# Side-chain replacements in an antibody Fv designed against the protease Prp

The target was the ribosomal processing cysteine protease Prp from Erysipelotrichaceae, possibly a single domain of it: MIYVYLNQKDRQIGSVKITGHADSTTETLDLVCAEVSAVSVGILNAIDTLCEGSCLIQMESGFVSIEVQSNSDTLQIILKTLVIQLETIINTNKKYIKMIRREV

The starting binder was an antibody Fv with heavy-chain and light-chain variable domains: VH: EVQLVESGGGLVQPGGSLRLSCAASEITKKPNEMRWVRQAPGKGLEWVSDINDSGNAVYADSVKGRFSISRDNSKNTMYLQMSDLRAEDTAVYYCARDNHEEFFPMDVWGQGTTVTVSS VL: DIQMTQSPASLSASVGDRVTISCQASQDISDILNWYQHKPGRAPKLLIFDNDNLHTGVPSRFSGSGSGTHFTLTISSLQPEDIATYYCLQLYQTPLTFGGGTKVEIK

Modelled complex:
Amino acid sequence: MIYVYLNQKDRQIGSVKITGHADSTTETLDLVCAEVSAVSVGILNAIDTLCEGSCLIQMESGFVSIEVQSNSDTLQIILKTLVIQLETIINTNKKYIKMIRREV
Amino acid sequence: EVQLVESGGGLVQPGGSLRLSCAASEITKKPNEMRWVRQAPGKGLEWVSDINDSGNAVYADSVKGRFSISRDNSKNTMYLQMSDLRAEDTAVYYCARDNHEEFFPMDVWGQGTTVTVSS
Amino acid sequence: DIQMTQSPASLSASVGDRVTISCQASQDISDILNWYQHKPGRAPKLLIFDNDNLHTGVPSRFSGSGSGTHFTLTISSLQPEDIATYYCLQLYQTPLTFGGGTKVEIK
């Protein structure tokens, strides 16, 4: 099971954290993990290229954390794009990935 | 396995203050939501507050401005500072957190600590 | 805020009966719903997570089903140790909200 923790206030994203314990015996969960990883790495590179230094980023096996340090309209568009991509994966993989939303 | 132990409950007068603690048996580097849930006498379960591993807090409207959640990751401990206490805050207070090893949200609960607010 | 309406508020059944408890969300919660068993003086116990996944160590007579806004906890054959209050919880978004509870008793 993959969990996405979305932290936001007034429709502004404060953090996105993605965790998944791949104690998986199914190839379908492995494919969902690959999709999530591809999207996540792409967005991390976009943040680093277009909004350098704007986020505290942690990336480990089975864990990605993006925490906003210096907000901008450009950063918010990139983060909202990530959320839309994750929701797209969720819509076809509801058994394997969930999003938990924290509204401050 | 993670174990949670609450402490700090007791009897307090209206308008008083009390600090609850929730000690956890381990730290994780993964997202680690820690939560307070309460049950007033004769009532159901009510969510009170959450704090994530970065210290970002959210509160139920019933306690906003009066309660403050915090955590000390070096001590594996979460706190609930309660101020301006009212009779309706009388409850058993449970702490709960996600089990990140198995990814089961809110499967780990403490046994609870009792807060009584009495005039 | 997401309102969780749980029914019935209480029920009484015989050992061996099939028991059904329902939970209705005020909006779609993407099946992010847990069921808890709570006995007085004890910590709440997770039974079912994410609508239909049986938690480790929970007897197979417990099951969850539903989707979208309507969810059901079923006990296929009620046992004496199942006397408790049962709660649904949505974890889709904060504020996290519980159903009002269902008290289950043996006739």
């Amino acid at each position: 099971m993959i969990y996405v923790y979305l932290n936001q206030k007034d429709r502004q994203i404060g953090s996105v954290k993605i965790t998944g314990h791949a104690d998986s015996t199914t190839e379908t969960l492995d494919l969902v993990c690959a999709e999530v990883s591809a999207v996540s790495v792409g967005i991390l590179n976009a943040i680093d290229t277009l909004c350098e230094g704007s986020c505290l980023i942690q990336m480990e096996s089975g864990f990605v954390s993006i925490e906003v340090q210096s907000n901008s309209d450009t950063l918010q568009i990139i983060l909202k794009t990530l959320v839309i991509q994750l929701e797209t994966i969720i819509n076809t993989n509801k058994k394997y990935i969930k999003m938990i939303r924290r509204e401050v | 396995e993670v174990q949670l132990v609450e402490s700090g409950g007791g009897l307090v007068q209206p308008g008083g203050s009390l600090r609850l603690s929730c000690a956890a048996s381990e730290i994780t580097k993964k997202p680690n939501e820690m939560r307070w849930v309460r049950q007033a006498p004769g009532k159901g379960l009510e969510w009170v507050s959450d704090i994530n591993d970065s210290g970002n807090a959210v509160y139920a409207d019933s306690v906003k401005g009066r309660f403050s959640i915090s955590r000390d990751n070096s001590k594996n401990t979460m706190y609930l500072q309660m101020s301006d206490l009212r009779a309706e805050d009388t409850a058993v207070y449970y702490c709960a957190r996600d089990n990140h090893e198995e990814f089961f949200p809110m499967d780990v609960w403490g046994q609870g600590t009792t807060v009584t607010v009495s005039s | 805020d997401i309102q969780m309406t749980q029914s019935p508020a209480s029920l009484s059944a015989s050992v061996g009966d099939r028991v059904t408890i329902s939970c209705q969300a005020s909006q779609d919660i993407s099946d992010i719903l847990n069921w808890y068993q709570h006995k007085p003086g004890r910590a709440p116990k997770l039974l079912i997570f994410d609508n239909d996944n049986l938690h480790t160590g929970v007897p197979s007579r417990f099951s969850g089903s539903g989707s979208g806004t309507h969810f059901t906890l079923t006990i296929s054959s009620l046992q004496p140790e199942d006397i408790a209050t049962y709660y649904c919880l949505q974890l889709y978004q904060t504020p996290l909200t519980f159903g009002g509870g269902t008290k289950v008793e043996i006739k």

The site lay mainly on the target's β-strands, taking in Y3, Y5, K17, T19, F63, E67 and the C-terminal stretch from K98 to V104. Residues are numbered sequentially along each chain, not by an antibody convention. All structures and binding changes described here were predicted by computer, not measured. Each mutant was made from, and compared with, the best design so far, called the current lead.

## 1. Light-chain position 92

Light-chain Y92→L was expected to give a weaker binder. Leucine kept the backbone hydrogen bond to target R101 but lost tyrosine's packing against it, and heavy-chain F103 lost contact with target Y3. The broad ring probably supported the long arginine side chain better.

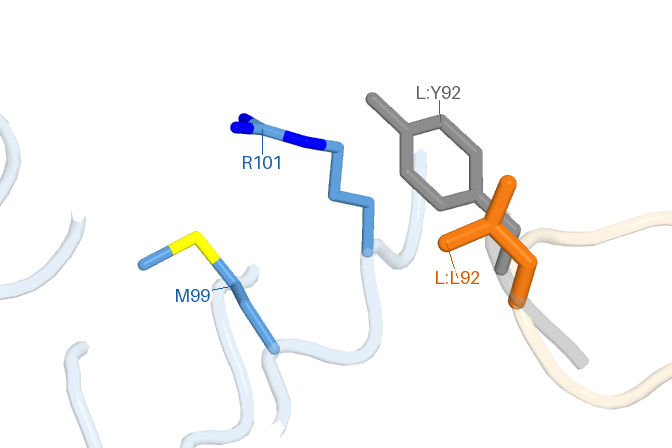
Light-chain Y92→L beside target M99 and R101, with the old side chain gray, the new one orange and target residues blue. In every panel, a dashed line is a polar contact in that particular model; some don't hold up in repeat predictions, and the text doesn't count them.

## 2. Heavy-chain positions 50, 53 and 103

The mutant with heavy-chain D50→E, D53→N and F103→L was expected to be a weaker binder. E50 gained a salt bridge to target R102, and L103 preserved the packing on target Y3, T19 and G20. However, neutral N53 gave up the salt bridge to target K17, and heavy-chain S54 lost its hydrogen bond to that lysine. These losses may have outweighed the gain.

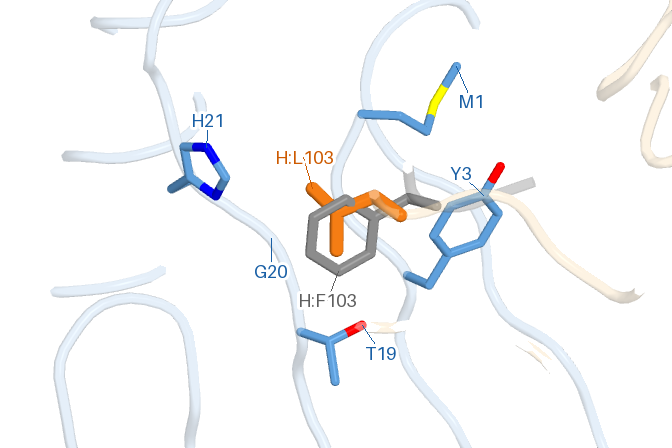
Heavy-chain F103→L near target Y3, T19, G20 and H21.

## 3. Heavy-chain 31 and light-chain 32

Pairing heavy-chain P31→I with light-chain I32→W produced a much weaker expected binder, which could not be placed reliably on the target. P31 had rested on target K17, T19 and F63, and I32 on target K98. Either a looser loop or tryptophan's bulk could have been responsible.

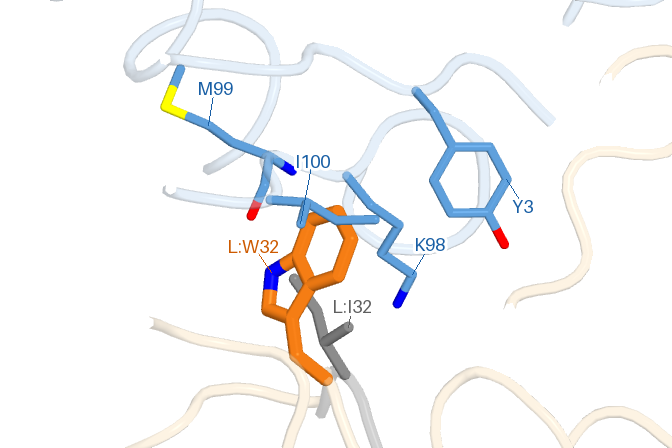
Light-chain I32→W, overlaid on the earlier pose, near target K98 and I100.

## 4. Heavy-chain positions 30 and 33

With heavy-chain K30→L and E33→W, the Fv was expected to be a far weaker binder, and its position became uncertain. K30 had made no stable contact, whereas E33 had packed on target Y5 and formed a salt bridge with target R102. Losing that charge pair was the likelier cause.

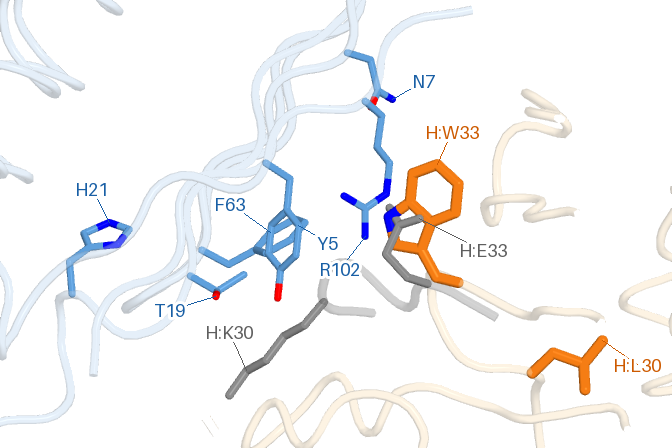
Heavy-chain E33→W and K30→L near target Y5, F63 and R102.

## 5. Heavy-chain 56 and light-chain 53 and 94

Heavy-chain N56→K, light-chain N53→T and light-chain T94→S together gave a much weaker expected binder with no dependable pose. N53 had only grazed target M1, but N56 and T94 had both engaged target R102. Lysine may have repelled this arginine, while serine lacked threonine's methyl group for packing.

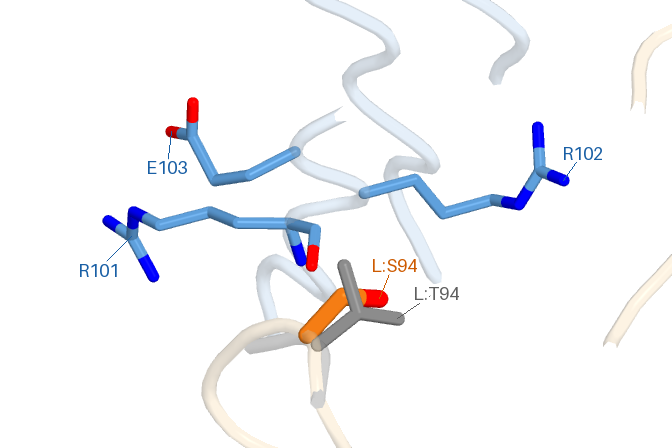
Light-chain T94→S, overlaid on the earlier pose, beside target R101, R102 and E103.

## 6. Heavy-chain 54 and light-chain 92

A far weaker binder was also expected from heavy-chain S54→Y with light-chain Y92→K, and no convincing complex emerged. The small S54 had hydrogen-bonded to target K17 and E67, where tyrosine may not have fitted. K92 would have set a positive charge beside target R101 in place of the ring.

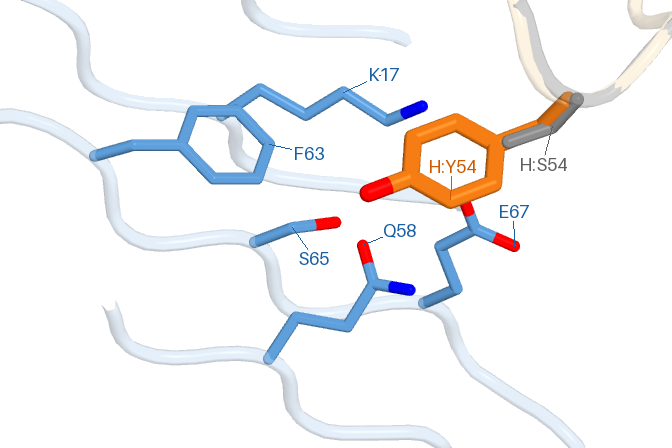
Heavy-chain S54→Y, overlaid on the earlier pose, near target K17, S65 and E67.

## 7. Heavy-chain positions 33 and 58

Heavy-chain E33→V plus V58→Y was expected to be a much weaker binder, again without a trustworthy pose. Valine could not maintain E33's salt bridge to target R102, and tyrosine added bulk where V58 had met target R102 and V104. The two effects could not be separated.

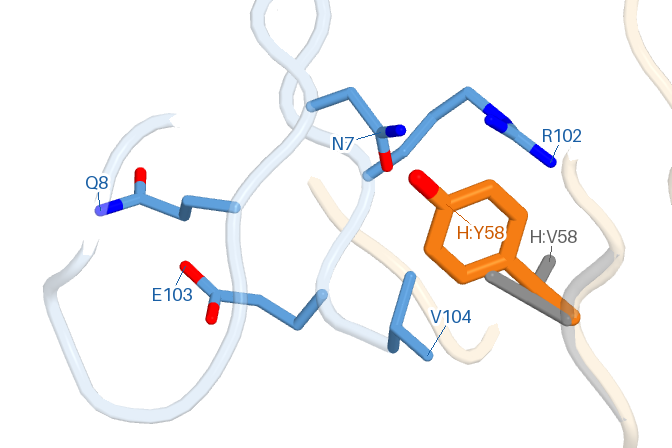
Heavy-chain V58→Y, overlaid on the earlier pose, near target R102, E103 and V104.

## 8. Heavy-chain 51 and light-chain 91 and 92

Combining heavy-chain I51→P with light-chain L91→F and Y92→I yielded a weaker expected binder. The pose shifted, with P51 forming a backbone hydrogen bond to target R102 and F91 packing on target I100. Against this, I92 lost the packing on target R101, as leucine had, and heavy-chain S54 no longer bonded to target K17.

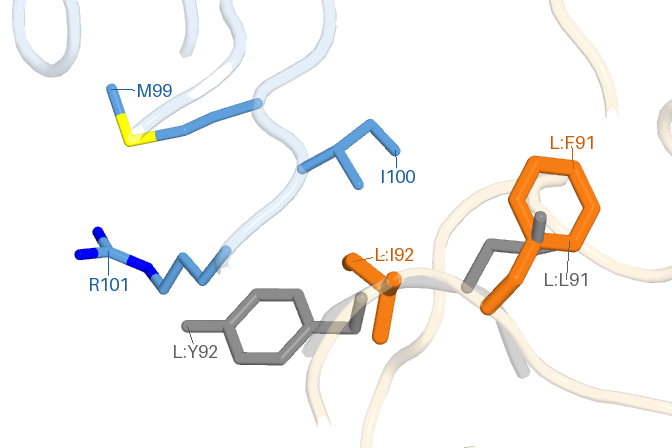
Light-chain Y92→I and L91→F beside target M99, I100 and R101.

## 9. Heavy-chain 100 and light-chain 30 and 32

The mutant carrying heavy-chain H100→L with light-chain S30→N and I32→L was expected to be a stronger binder and became the current lead. N30 made a backbone hydrogen bond with target K98, which serine had scarcely reached. L32 kept the packing on K98 and extended it to target I100, perhaps because leucine branches farther from the backbone. Heavy-chain position 100 made no stable contact before or after, so the light-chain pair was the more plausible source of the gain.

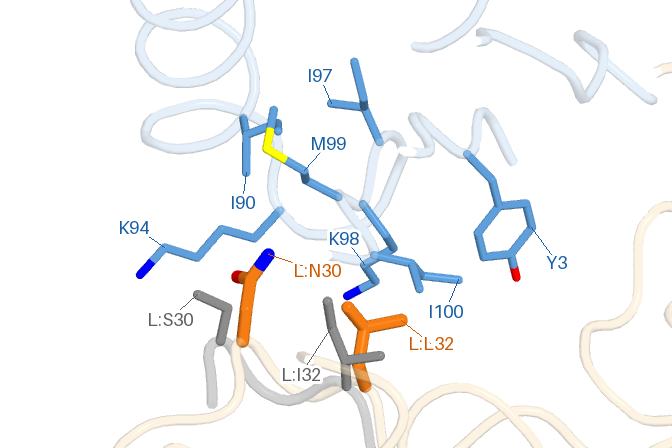
Light-chain I32→L and S30→N near target K98, M99 and I100.

## 10. Light-chain position 94

Light-chain T94→W alone made the Fv a far weaker expected binder, with no reliable placement. Threonine had paired backbone to backbone with target R101, packed on R102 and hydrogen-bonded to the E103 backbone. An indole ring probably could not be accommodated so close to the target strand.

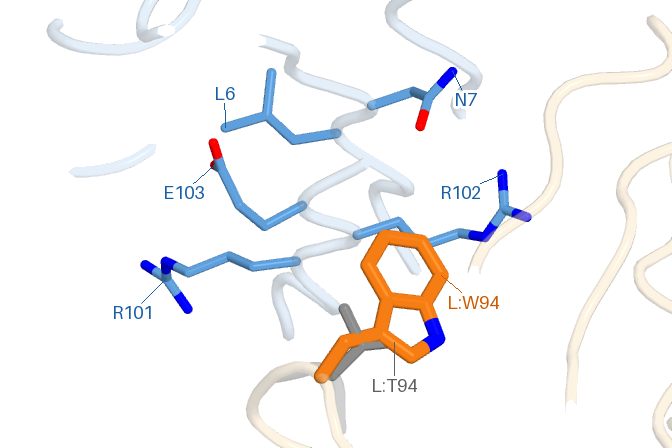
Light-chain T94→W, overlaid on the earlier pose, near target R101, R102 and E103.

## 11. Heavy-chain position 103

Heavy-chain F103→S was expected to give a stronger binder, and it was carried forward. In the current lead, phenylalanine had lain against target T19, G20 and H21, whereas serine packed on target Y3. The contacts did not readily explain the gain, although a small polar residue may have let the loop settle more easily.

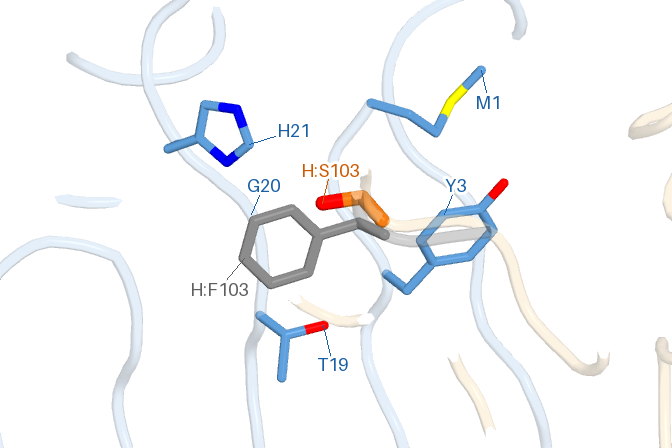
Heavy-chain F103→S near target Y3, T19, G20 and H21.

## 12. Heavy-chain 58 and light-chain 49 and 92

Heavy-chain V58→M with light-chain F49→N and Y92→V was expected to be a weaker binder. M58 reached target E103 as well as V104, and framework position 49 stayed marginal to target Y3. However, V92 and its neighbour Q93 both lost their packing on target R101, and light-chain T94 lost its bond to target E103. The light chain's hold on this strand appeared to have loosened.

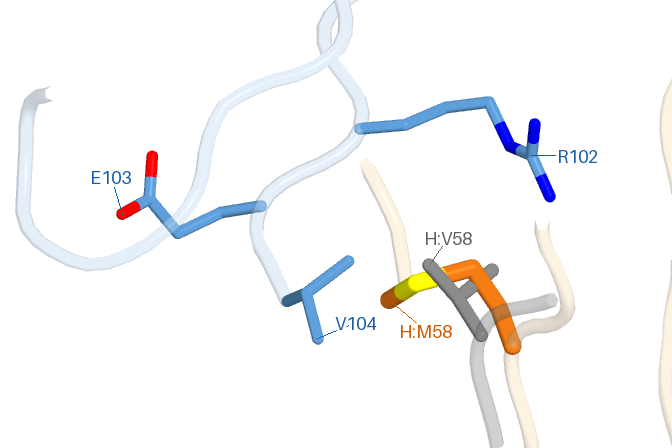
Heavy-chain V58→M beside target R102, E103 and V104.

## 13. Heavy-chain 52 and light-chain 32 and 50

Introducing heavy-chain N52→K with light-chain L32→F and D50→G gave a much weaker expected binder of uncertain orientation. K52 would have brought a like charge toward target R102, and F32 a larger group against target K98 and I100. Glycine also removed the side chain that had packed on target M1, Y3 and K98 and hydrogen-bonded to Y3. Any of these could have contributed.

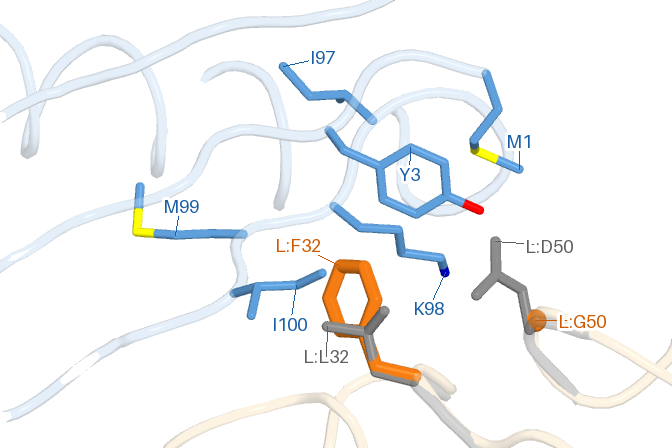
Light-chain L32→F and D50→G, overlaid on the earlier pose, near target M1, Y3, K98 and I100.

## 14. Heavy-chain positions 57 and 58

The double replacement heavy-chain A57→E and V58→D was expected to be a far weaker binder. Position 57 remained peripheral, D58 packed on target R102 instead of V104, and heavy-chain E33 lost its packing on R102. Neither new acid formed a salt bridge, so the cost of shedding water may have gone unrepaid.

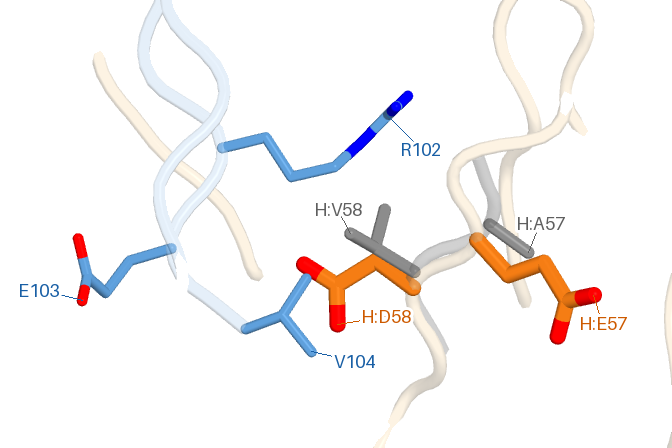
Heavy-chain V58→D and A57→E near target R102, E103 and V104.

## 15. Heavy-chain positions 58 and 104

Heavy-chain V58→A with F104→P produced a stronger expected binder, which replaced the current lead. A58 packed on target R102 instead of V104, while P104 just brushed target Y3, where phenylalanine had made no stable contact. Heavy-chain S54 and N56 gained packing on target E67 and N7, respectively, although heavy-chain E33 and S103 lost some and heavy-chain R35 approached the like-charged R102. Alanine may have allowed a closer fit without adding charge, or proline may have stiffened CDR-H3.

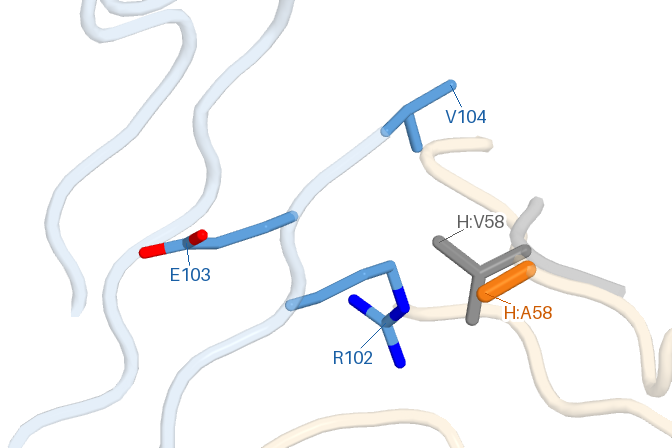
Heavy-chain V58→A beside target R102, E103 and V104.

## 16. Heavy-chain position 28

Heavy-chain T28→L was expected to give a much weaker binder. Neither residue made steady contact with the target, so the effect was presumably indirect, perhaps through the shape of CDR-H1. Heavy-chain K30, D53 and S54 lost their packing on target F63, K17 and E67, respectively, while heavy-chain L100 gained contact with target Y5 and T19.

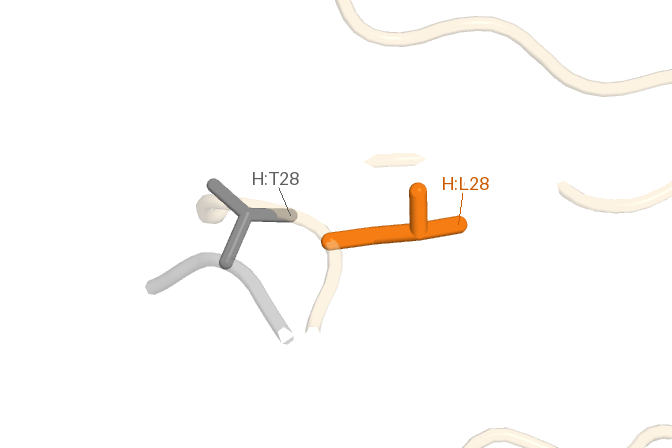
Heavy-chain T28→L, with the old binder overlaid on the new pose and no target residue close enough to be drawn.

## 17. Heavy-chain position 52

With heavy-chain N52→D, the Fv was expected to be a comparable binder, and the current lead was retained. Asparagine had made only glancing contacts, whereas aspartate hydrogen-bonded to target N7 and formed salt bridges with target K17 and R102. Heavy-chain D53 and S54 lost packing on target K17 and E67, which may have offset these gains.

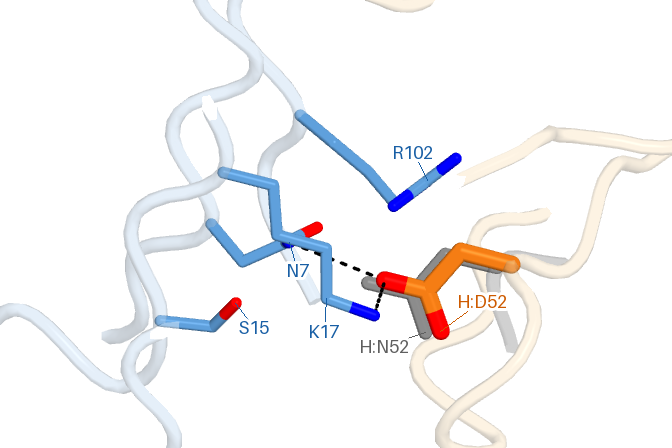
Heavy-chain N52→D among target N7, S15, K17 and R102.

## The final design and the preferences of the site

The best design overall was mutant 15: VH: EVQLVESGGGLVQPGGSLRLSCAASEITKKPNEMRWVRQAPGKGLEWVSDINDSGNAAYADSVKGRFSISRDNSKNTMYLQMSDLRAEDTAVYYCARDNLEESPPMDVWGQGTTVTVSS VL: DIQMTQSPASLSASVGDRVTISCQASQDINDLLNWYQHKPGRAPKLLIFDNDNLHTGVPSRFSGSGSGTHFTLTISSLQPEDIATYYCLQLYQTPLTFGGGTKVEIK

It carried heavy-chain V58→A, H100→L, F103→S and F104→P with light-chain S30→N and I32→L. Its interface was modelled with confidence, and it was expected to be a far stronger binder than the starting Fv.

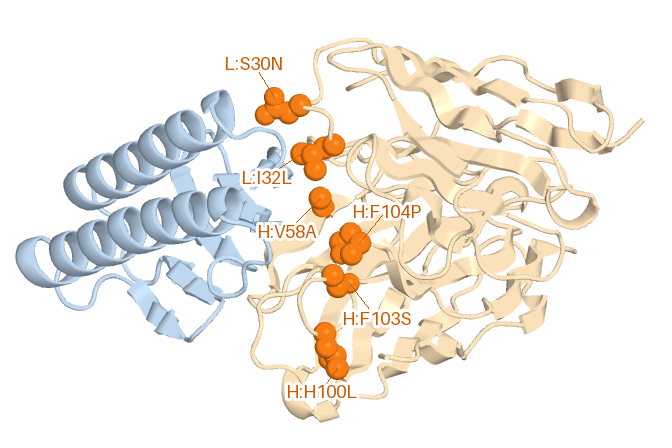
The final complex, with the target pale blue, the binder pale orange and side chains that differ from the start shown as orange spheres.

The predictions favored a close fit along the target's C-terminal strand. Light-chain Y92 and T94 paired with the backbone of target R101, and every mutant that altered either was expected to be weaker. Target K98 and I100 suited light-chain N30 and the medium-sized aliphatic L32, while light-chain D50 held target Y3. The basic target residues were met by acids, R102 by heavy-chain E33 and D50 and K17 by heavy-chain D53. Small, polar heavy-chain S54 bridged target K17 and E67, and heavy-chain P31 covered target T19 and F63. Serine was favored at heavy-chain 103, as was alanine at heavy-chain 58 when combined with P104.

The predictions argued against tryptophan at light-chain 94 and leucine at heavy-chain 28. Less certainly, since these replacements came in combinations, they disfavored aromatic rings at light-chain 32 and heavy-chain 33, 54 and 58, lysines near target R101 and R102, and added acids without a salt-bridge partner.